Client: How can a nanobody grip a patch where greasy side chains lie among polar groups and exposed backbone, which need hydrogen-bond partners once water is displaced? That is the problem on this ABM domain-containing protein from Candidatus Heimdallarchaeota archaeon LC_3.

Target sequence: MVHITISYSVEDYDKWNSTFNFHSETRKKAGCLSATVYVNPDDRNSLNILFEWDSKENFNKFLSNPELKEGMAKSGLTSQPTIKFWDLHKE

Starting nanobody: EVQLVESGGGLVQPGGSLRLSCVGSGRISDVLMMGWYRQAPGQEPEFLARILGETSTYYADSVKGRFTISRDLAKSTVYLQMDYLKPEDTAVYYCNAWILVGQTNAWGQGTQVTVSS

Predicted structure:
Amino acid sequence: MVHITISYSVEDYDKWNSTFNFHSETRKKAGCLSATVYVNPDDRNSLNILFEWDSKENFNKFLSNPELKEGMAKSGLTSQPTIKFWDLHKE
Amino acid sequence: EVQLVESGGGLVQPGGSLRLSCVGSGRISDVLMMGWYRQAPGQEPEFLARILGETSTYYADSVKGRFTISRDLAKSTVYLQMDYLKPEDTAVYYCNAWILVGQTNAWGQGTQVTVSS
């Protein structure tokens, strides 16, 4: 299991949110275990999404999916995404 | 492994127009976003426009209404149409490709645009 944050800006949060929720099952089938959406309190079009995925390999495979690129274009991204991988710190 | 080559820069009078081209080669299918930036001497690079897919475009406020980004997927080419050019638009213009997997940028070498009488 891997923890991932993806941050970016969008033109319209509601348009993005509808597209994001529409693809929820596609992410789950690809190996997504959870998604938690955070918005900047001063600009709800500025997003930070915390994901858990079953593996880095499956996440990277999902990033190469052409349907994802189409969905991102329809979501109205205005910035380049920033993707970071994290370990849960408890040890 | 994505290479970008810009062309179409040059000297133009105020109020004139130019069309920049950016031809991509290599692993173009990996590119999520294409865009244009510019940099004048002594200044930080400035974002101008970006395109996702065929028609999803976004512009900086400074150029909205004057600049138009478009692409020809069959030719792996991105364009920047620049209308009503001003002396303040004088800069080196760079094409950018952003690749989601690995989060890497590819940049062209730049093309000079000079707006002067």
């Amino acid at each position: 299991m891997v923890h991932i944050t993806i941050s970016y800006s969008v033109e319209d949060y509601d348009k993005w949110n509808s597209t994001f929720n529409f693809h929820s099952e596609t992410r789950k089938k690809a190996g997504c275990l959870s998604a938690t959406v955070y918005v900047n309190p001063d600009d709800r079009n500025s997003l930070n999404i915390l994901f858990e995925w079953d593996s880095k390999e499956n996440f990277n495979k999902f990033l190469s999916n052409p349907e994802l690129k189409e969905g991102m274009a329809k979501s109205g991204l205005t910035s380049q995404p920033t993707i970071k991988f994290w370990d849960l710190h408890k040890e | 492994e994505v290479q970008l080559v810009e062309s179409g820069g040059g000297l133009v009078q105020p109020g004139g127009s130019l069309r920049l081209s950016c031809v991509g080669s290599g692993r173009i299918s990996d590119v999520l976003m294409m865009g244009w930036y510019r940099q004048a001497p002594g200044q930080e690079p400035e974002f101008l426009a970006r395109i996702l897919g065929e028609t999803s475009t976004y512009y900086a406020d400074s150029v909205k209404g004057r600049f138009t980004i478009s692409r020809d997927l069959a030719k792996s080419t991105v364009y920047l149409q620049m209308d009503y050019l001003k002396p303040e638009d004088t800069a080196v213009y760079y094409c950018n490709a952003w690749i989601l997997v690995g989060q890497t940028n590819a940049w062209g070498q730049g093309t000079q645009v000079t707006v002067s009488s």

Consultant: It has to match both shape and polarity. The structures and binding effects here, however believable, are computed rather than measured. Each mutant of the nanobody is compared with the reference, the best design so far. Numbering runs sequentially along each chain, without an antibody scheme.

Client: What does Asn96 to Arg do in CDR3?

Consultant: It ranks lower. Asn96 hydrogen-bonds to the target's Gln80, whereas the mutant has no reliable binding pose. A long, charged side chain may fit poorly where a short amide serves.

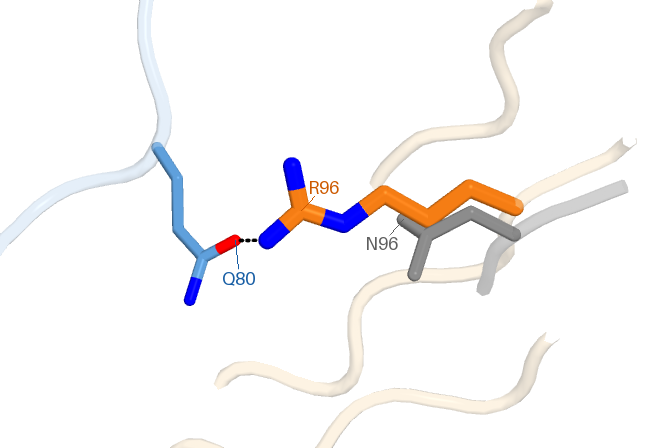
Asn96 to Arg beside target Gln80, with the old side chain gray, the new one orange and the target blue. Here and below, any dashes link polar atoms that lie close in one sampled model; some don't hold up in repeat predictions, and the text doesn't count them.

Client: What about Arg50 to Ile and Gly53 to Pro in CDR2, with Leu100 to Trp in CDR3?

Consultant: Predicted affinity falls sharply. In the reference, Arg50 hydrogen-bonds to the backbone of target Thr78, Gly53 grazes target Ala73, and Leu100 nestles among the target's Leu63, Met72, Pro81 and Ile83. The mutant cannot be placed with confidence, and no single mutation can be blamed.

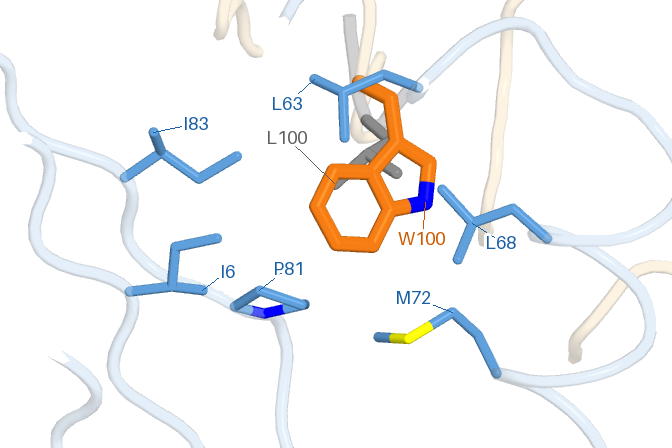
Leu100 to Trp among target Leu63, Met72, Pro81 and Ile83.

Client: And Arg50 to Leu, Ser56 to Trp and Val101 to Met?

Consultant: The calculation strongly disfavors them, and the pose is uncertain. Ser56 normally hydrogen-bonds to the backbone of target Ala73, while Val101 touches target Leu63. Replacing both polar CDR2 side chains may cost their hydrogen bonds, though the effects are inseparable.

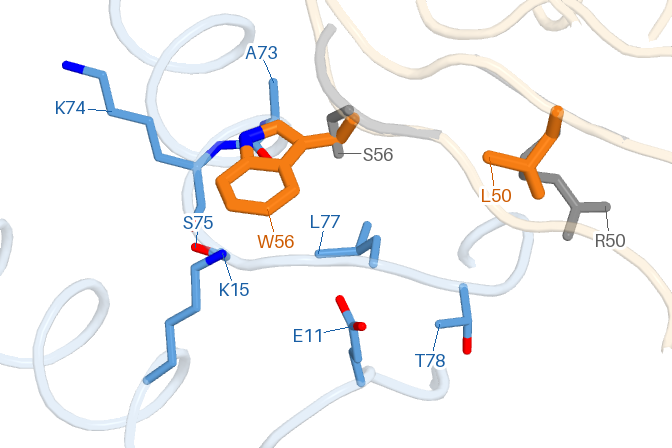
Ser56 to Trp and Arg50 to Leu, overlaid on the reference pose near target Ala73, Leu77 and Thr78.

Client: How does Leu100 to Phe fare alone?

Consultant: The modelled interface deteriorates. The ring keeps leucine's partners and adds target Leu68, and the binder's Arg50 reaches target Ser79, but its Trp98 loses a hydrogen bond to target Gln80. The extra bulk may shift neighboring residues.

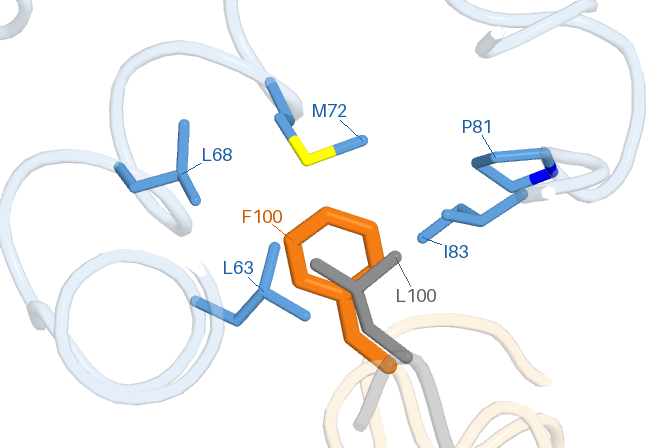
Leu100 to Phe among target Leu63, Leu68, Met72, Pro81 and Ile83.

Client: What happens with Ser29 to Thr in CDR1?

Consultant: It is predicted to be tolerated, without real gain, so serine stays. Both residues hydrogen-bond to target Lys69 through their own backbone, which probably makes the added methyl irrelevant.

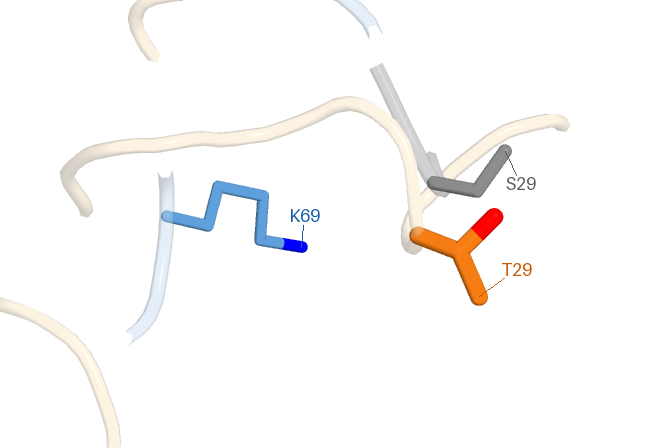
Ser29 to Thr beside target Lys69.

Client: And Arg50 to His?

Consultant: Predicted affinity rises, making this the reference. Histidine still rests against target Thr78, but the hydrogen bond moves to the backbone of target Leu77. The compact ring may suit this loop better than flexible arginine, even though the binder's Leu32 loses touch with target Pro81.

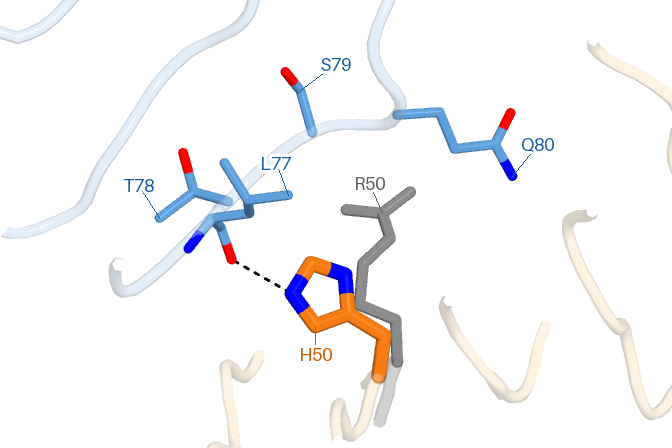
Arg50 to His beside target Leu77, Thr78, Ser79 and Gln80.

Client: What does Leu32 to Tyr do in CDR1?

Consultant: This mutant ranks lower. Either side chain lies against the target's Lys69 and Met72, and the binder's Leu52 gains contact with that methionine, so the contacts leave the decline unexplained.

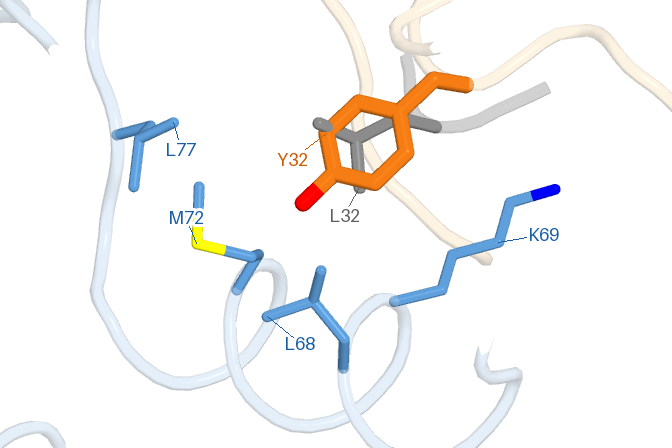
Leu32 to Tyr near target Lys69 and Met72.

Client: Suppose Ser29 to Glu, Tyr58 to Thr and Leu100 to Phe come together?

Consultant: They are predicted to be severely damaging. Glu29 keeps the backbone bond to target Lys69, Thr58 still meets target Thr78, and Phe100 spreads across the hydrophobic patch. However, the binder's His50 loses its hold on target Leu77 and Thr78. Phe100, already disfavored alone, may contribute.

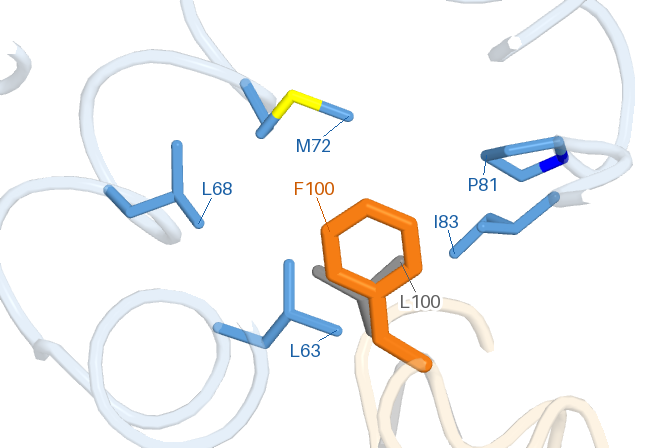
Leu100 to Phe against target Leu63, Leu68, Met72, Pro81 and Ile83.

Client: What about Asp30 to Glu in CDR1?

Consultant: It is disfavored by the calculation. Both acids only brush target Lys69, and the contacts offer no clear reason.

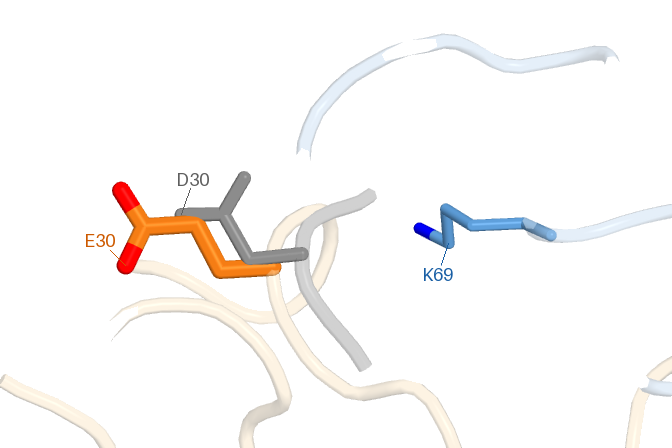
Asp30 to Glu near target Lys69.

Client: And Trp98 to Tyr in CDR3?

Consultant: The modelled interface improves greatly, and this becomes the reference. Tyrosine still lies against the target's Gln80 and Pro81, trading a hydrogen bond with Gln80 for one with the Pro81 backbone. The binder's Leu32 also regains contact with that proline. A smaller aromatic ring may let the surfaces settle together.

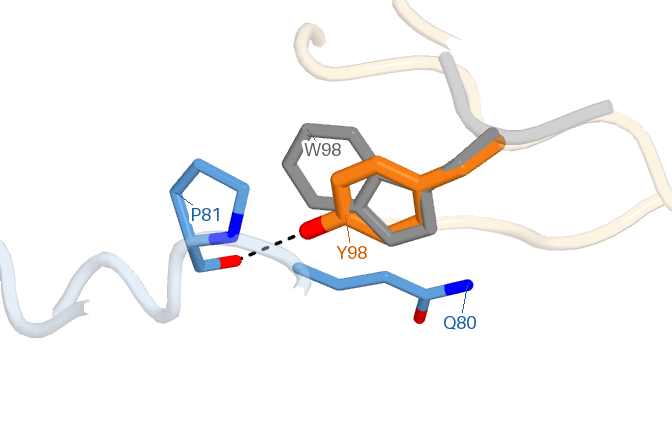
Trp98 to Tyr against target Gln80 and Pro81.

Client: How does nearby Val101 to Leu fare?

Consultant: Predicted affinity is essentially unchanged, so the reference keeps valine. The longer leucine retains target Leu63 and reaches Asn60 on the same helix, without evident benefit.

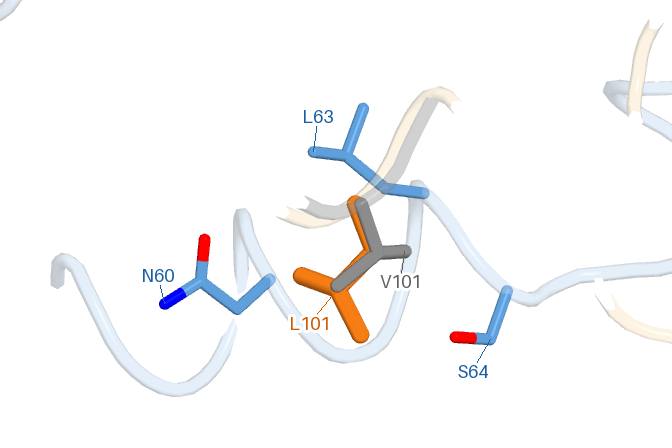
Val101 to Leu near target Asn60, Leu63 and Ser64.

Client: What if Val101 to Leu accompanies Tyr58 to His and Tyr98 to Phe?

Consultant: The combination is predicted to be advantageous, and all three enter the reference. His58 keeps contact with target Thr78, and Leu101 again reaches target Asn60. Phe98 stays against target Gln80 and Pro81 without tyrosine's hydrogen bond, suggesting that ring fit matters more than the hydroxyl. No individual mutation can take the credit.

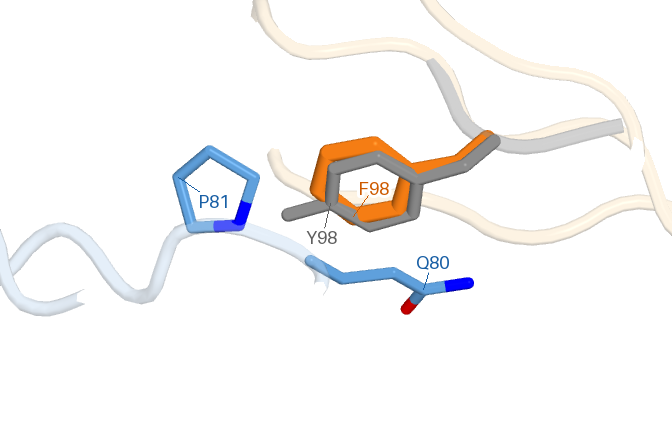
Tyr98 to Phe against target Gln80 and Pro81.

Client: What does Leu100 to Arg do?

Consultant: Predicted affinity drops steeply, and no trustworthy pose emerges. Leucine sits among the target's Leu63, Met72, Pro81 and Ile83, where arginine would probably bury a charge with nothing to balance it.

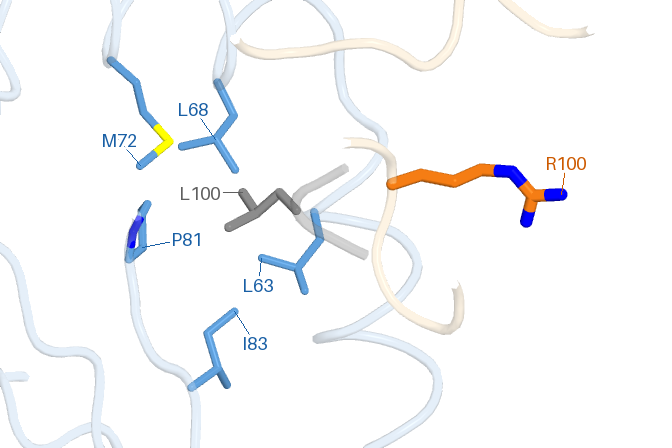
Leu100 to Arg, overlaid on the reference pose among target Leu63, Met72, Pro81 and Ile83.

Client: And Ser29 to Tyr, Met33 to Leu and Leu52 to Phe?

Consultant: That mutant ranks far lower. In the reference, Ser29 bonds to target Lys69, Met33 meets target Leu77 and Gln80, and Leu52 meets target Ala73 and Leu77. Added bulk or branching could disturb this fit, but the mutant's placement is too uncertain to tell.

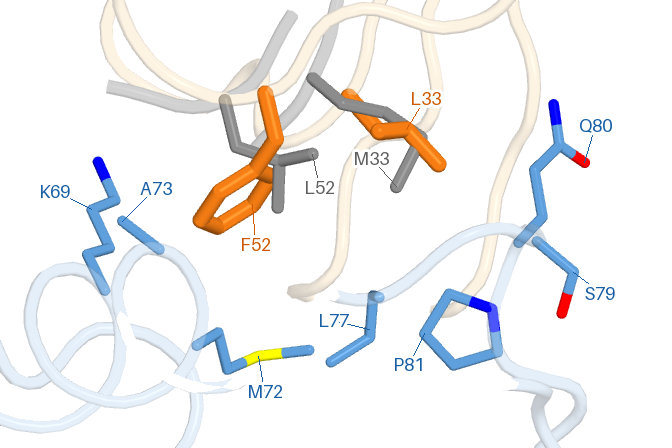
Leu52 to Phe and Met33 to Leu near target Ala73, Leu77 and Gln80.

Client: How about Phe98 to His?

Consultant: The calculation disfavors it. Histidine gains a hydrogen bond to target Gln80 but loses contact with target Pro81. Covering the proline's nonpolar ring appears to be worth more than that bond.

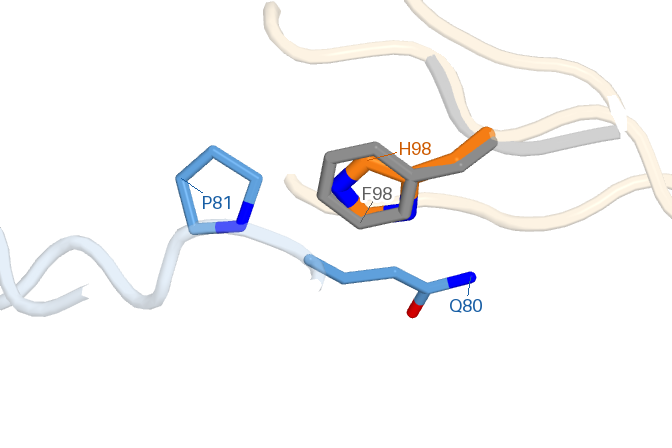
Phe98 to His beside target Gln80 and Pro81.

Client: What happens with Gly53 to Tyr?

Consultant: It is predicted to be damaging. Either residue scarcely reaches target Ala73, so contacts do not explain it. Glycine may permit a CDR2 backbone shape that tyrosine resists.

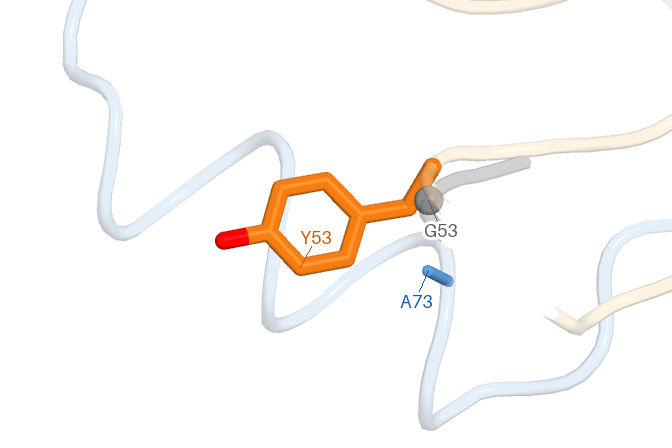
Gly53 to Tyr near target Ala73.

Client: And His50 to Tyr?

Consultant: The modelled interface deteriorates. Tyrosine stretches along the target's Thr78, Ser79 and Gln80 but gives up the hydrogen bond to the backbone of target Leu77. Broader contact apparently fails to repay that loss.

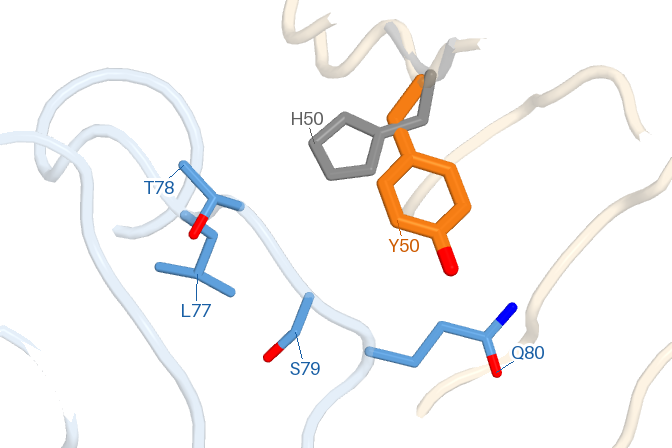
His50 to Tyr beside target Leu77, Thr78, Ser79 and Gln80.

Client: What about Asp30 to Glu, Val31 to Thr and Leu32 to Arg?

Consultant: Predicted affinity falls a long way, with no dependable pose. Asp30 and Val31 only skim target Lys69, while Leu32 lies against the target's Lys69, Met72 and Pro81. Arginine would bring positive charge near a lysine and nonpolar groups, a plausible penalty, but Glu30 is also disfavored alone.

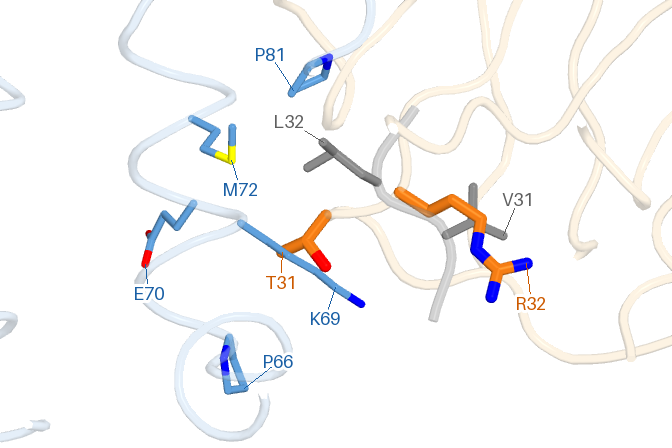
Leu32 to Arg and Val31 to Thr, overlaid on the reference pose near target Lys69, Met72 and Pro81.

Client: Which design ranks highest overall?

Consultant: The one carrying Arg50 to His, Tyr58 to His, Trp98 to Phe and Val101 to Leu. It ranks far above the start, with a confidently predicted interface.

Final sequence: EVQLVESGGGLVQPGGSLRLSCVGSGRISDVLMMGWYRQAPGQEPEFLAHILGETSTHYADSVKGRFTISRDLAKSTVYLQMDYLKPEDTAVYYCNAFILLGQTNAWGQGTQVTVSS

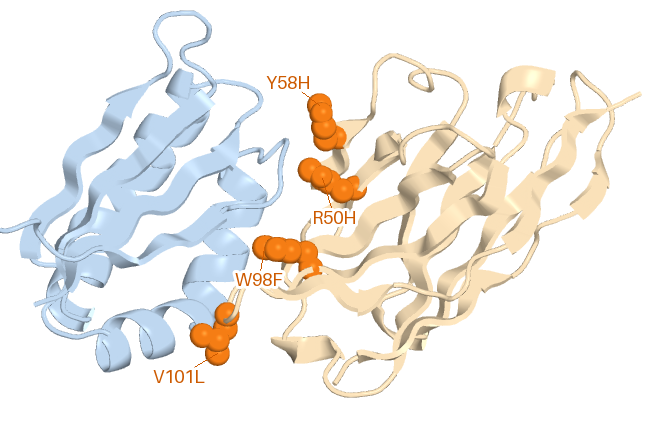
The final complex, with the target pale blue, the binder pale orange and side chains that differ from the start as orange spheres.

Client: So what does this target want from a binder?

Consultant: The predictions favor well-sized hydrophobic side chains: Leu100 in the patch formed by target Leu63, Met72, Pro81 and Ile83, Leu32 against target Lys69 and Met72, and phenylalanine or tyrosine at 98 over target Gln80 and Pro81. The binder's Met33 and Leu52 cover target Leu77.

Polar groups surround these contacts. Histidine is the preferred residue tried at 50, bonding to the backbone of target Leu77. The binder's Ser56 and Gln103 bond to the target backbone at Ala73 and Ile83, and its Asn96 and Asn105 to target Gln80. Position 29 accepts serine or threonine, and 101 valine or leucine.

The predictions argue against arginine at 96 or 100, phenylalanine at 100, tyrosine at 32, 50 or 53, histidine at 98 and glutamate at 30. They favor keeping the target's proline covered and its loop backbone hydrogen-bonded over simply adding contacts.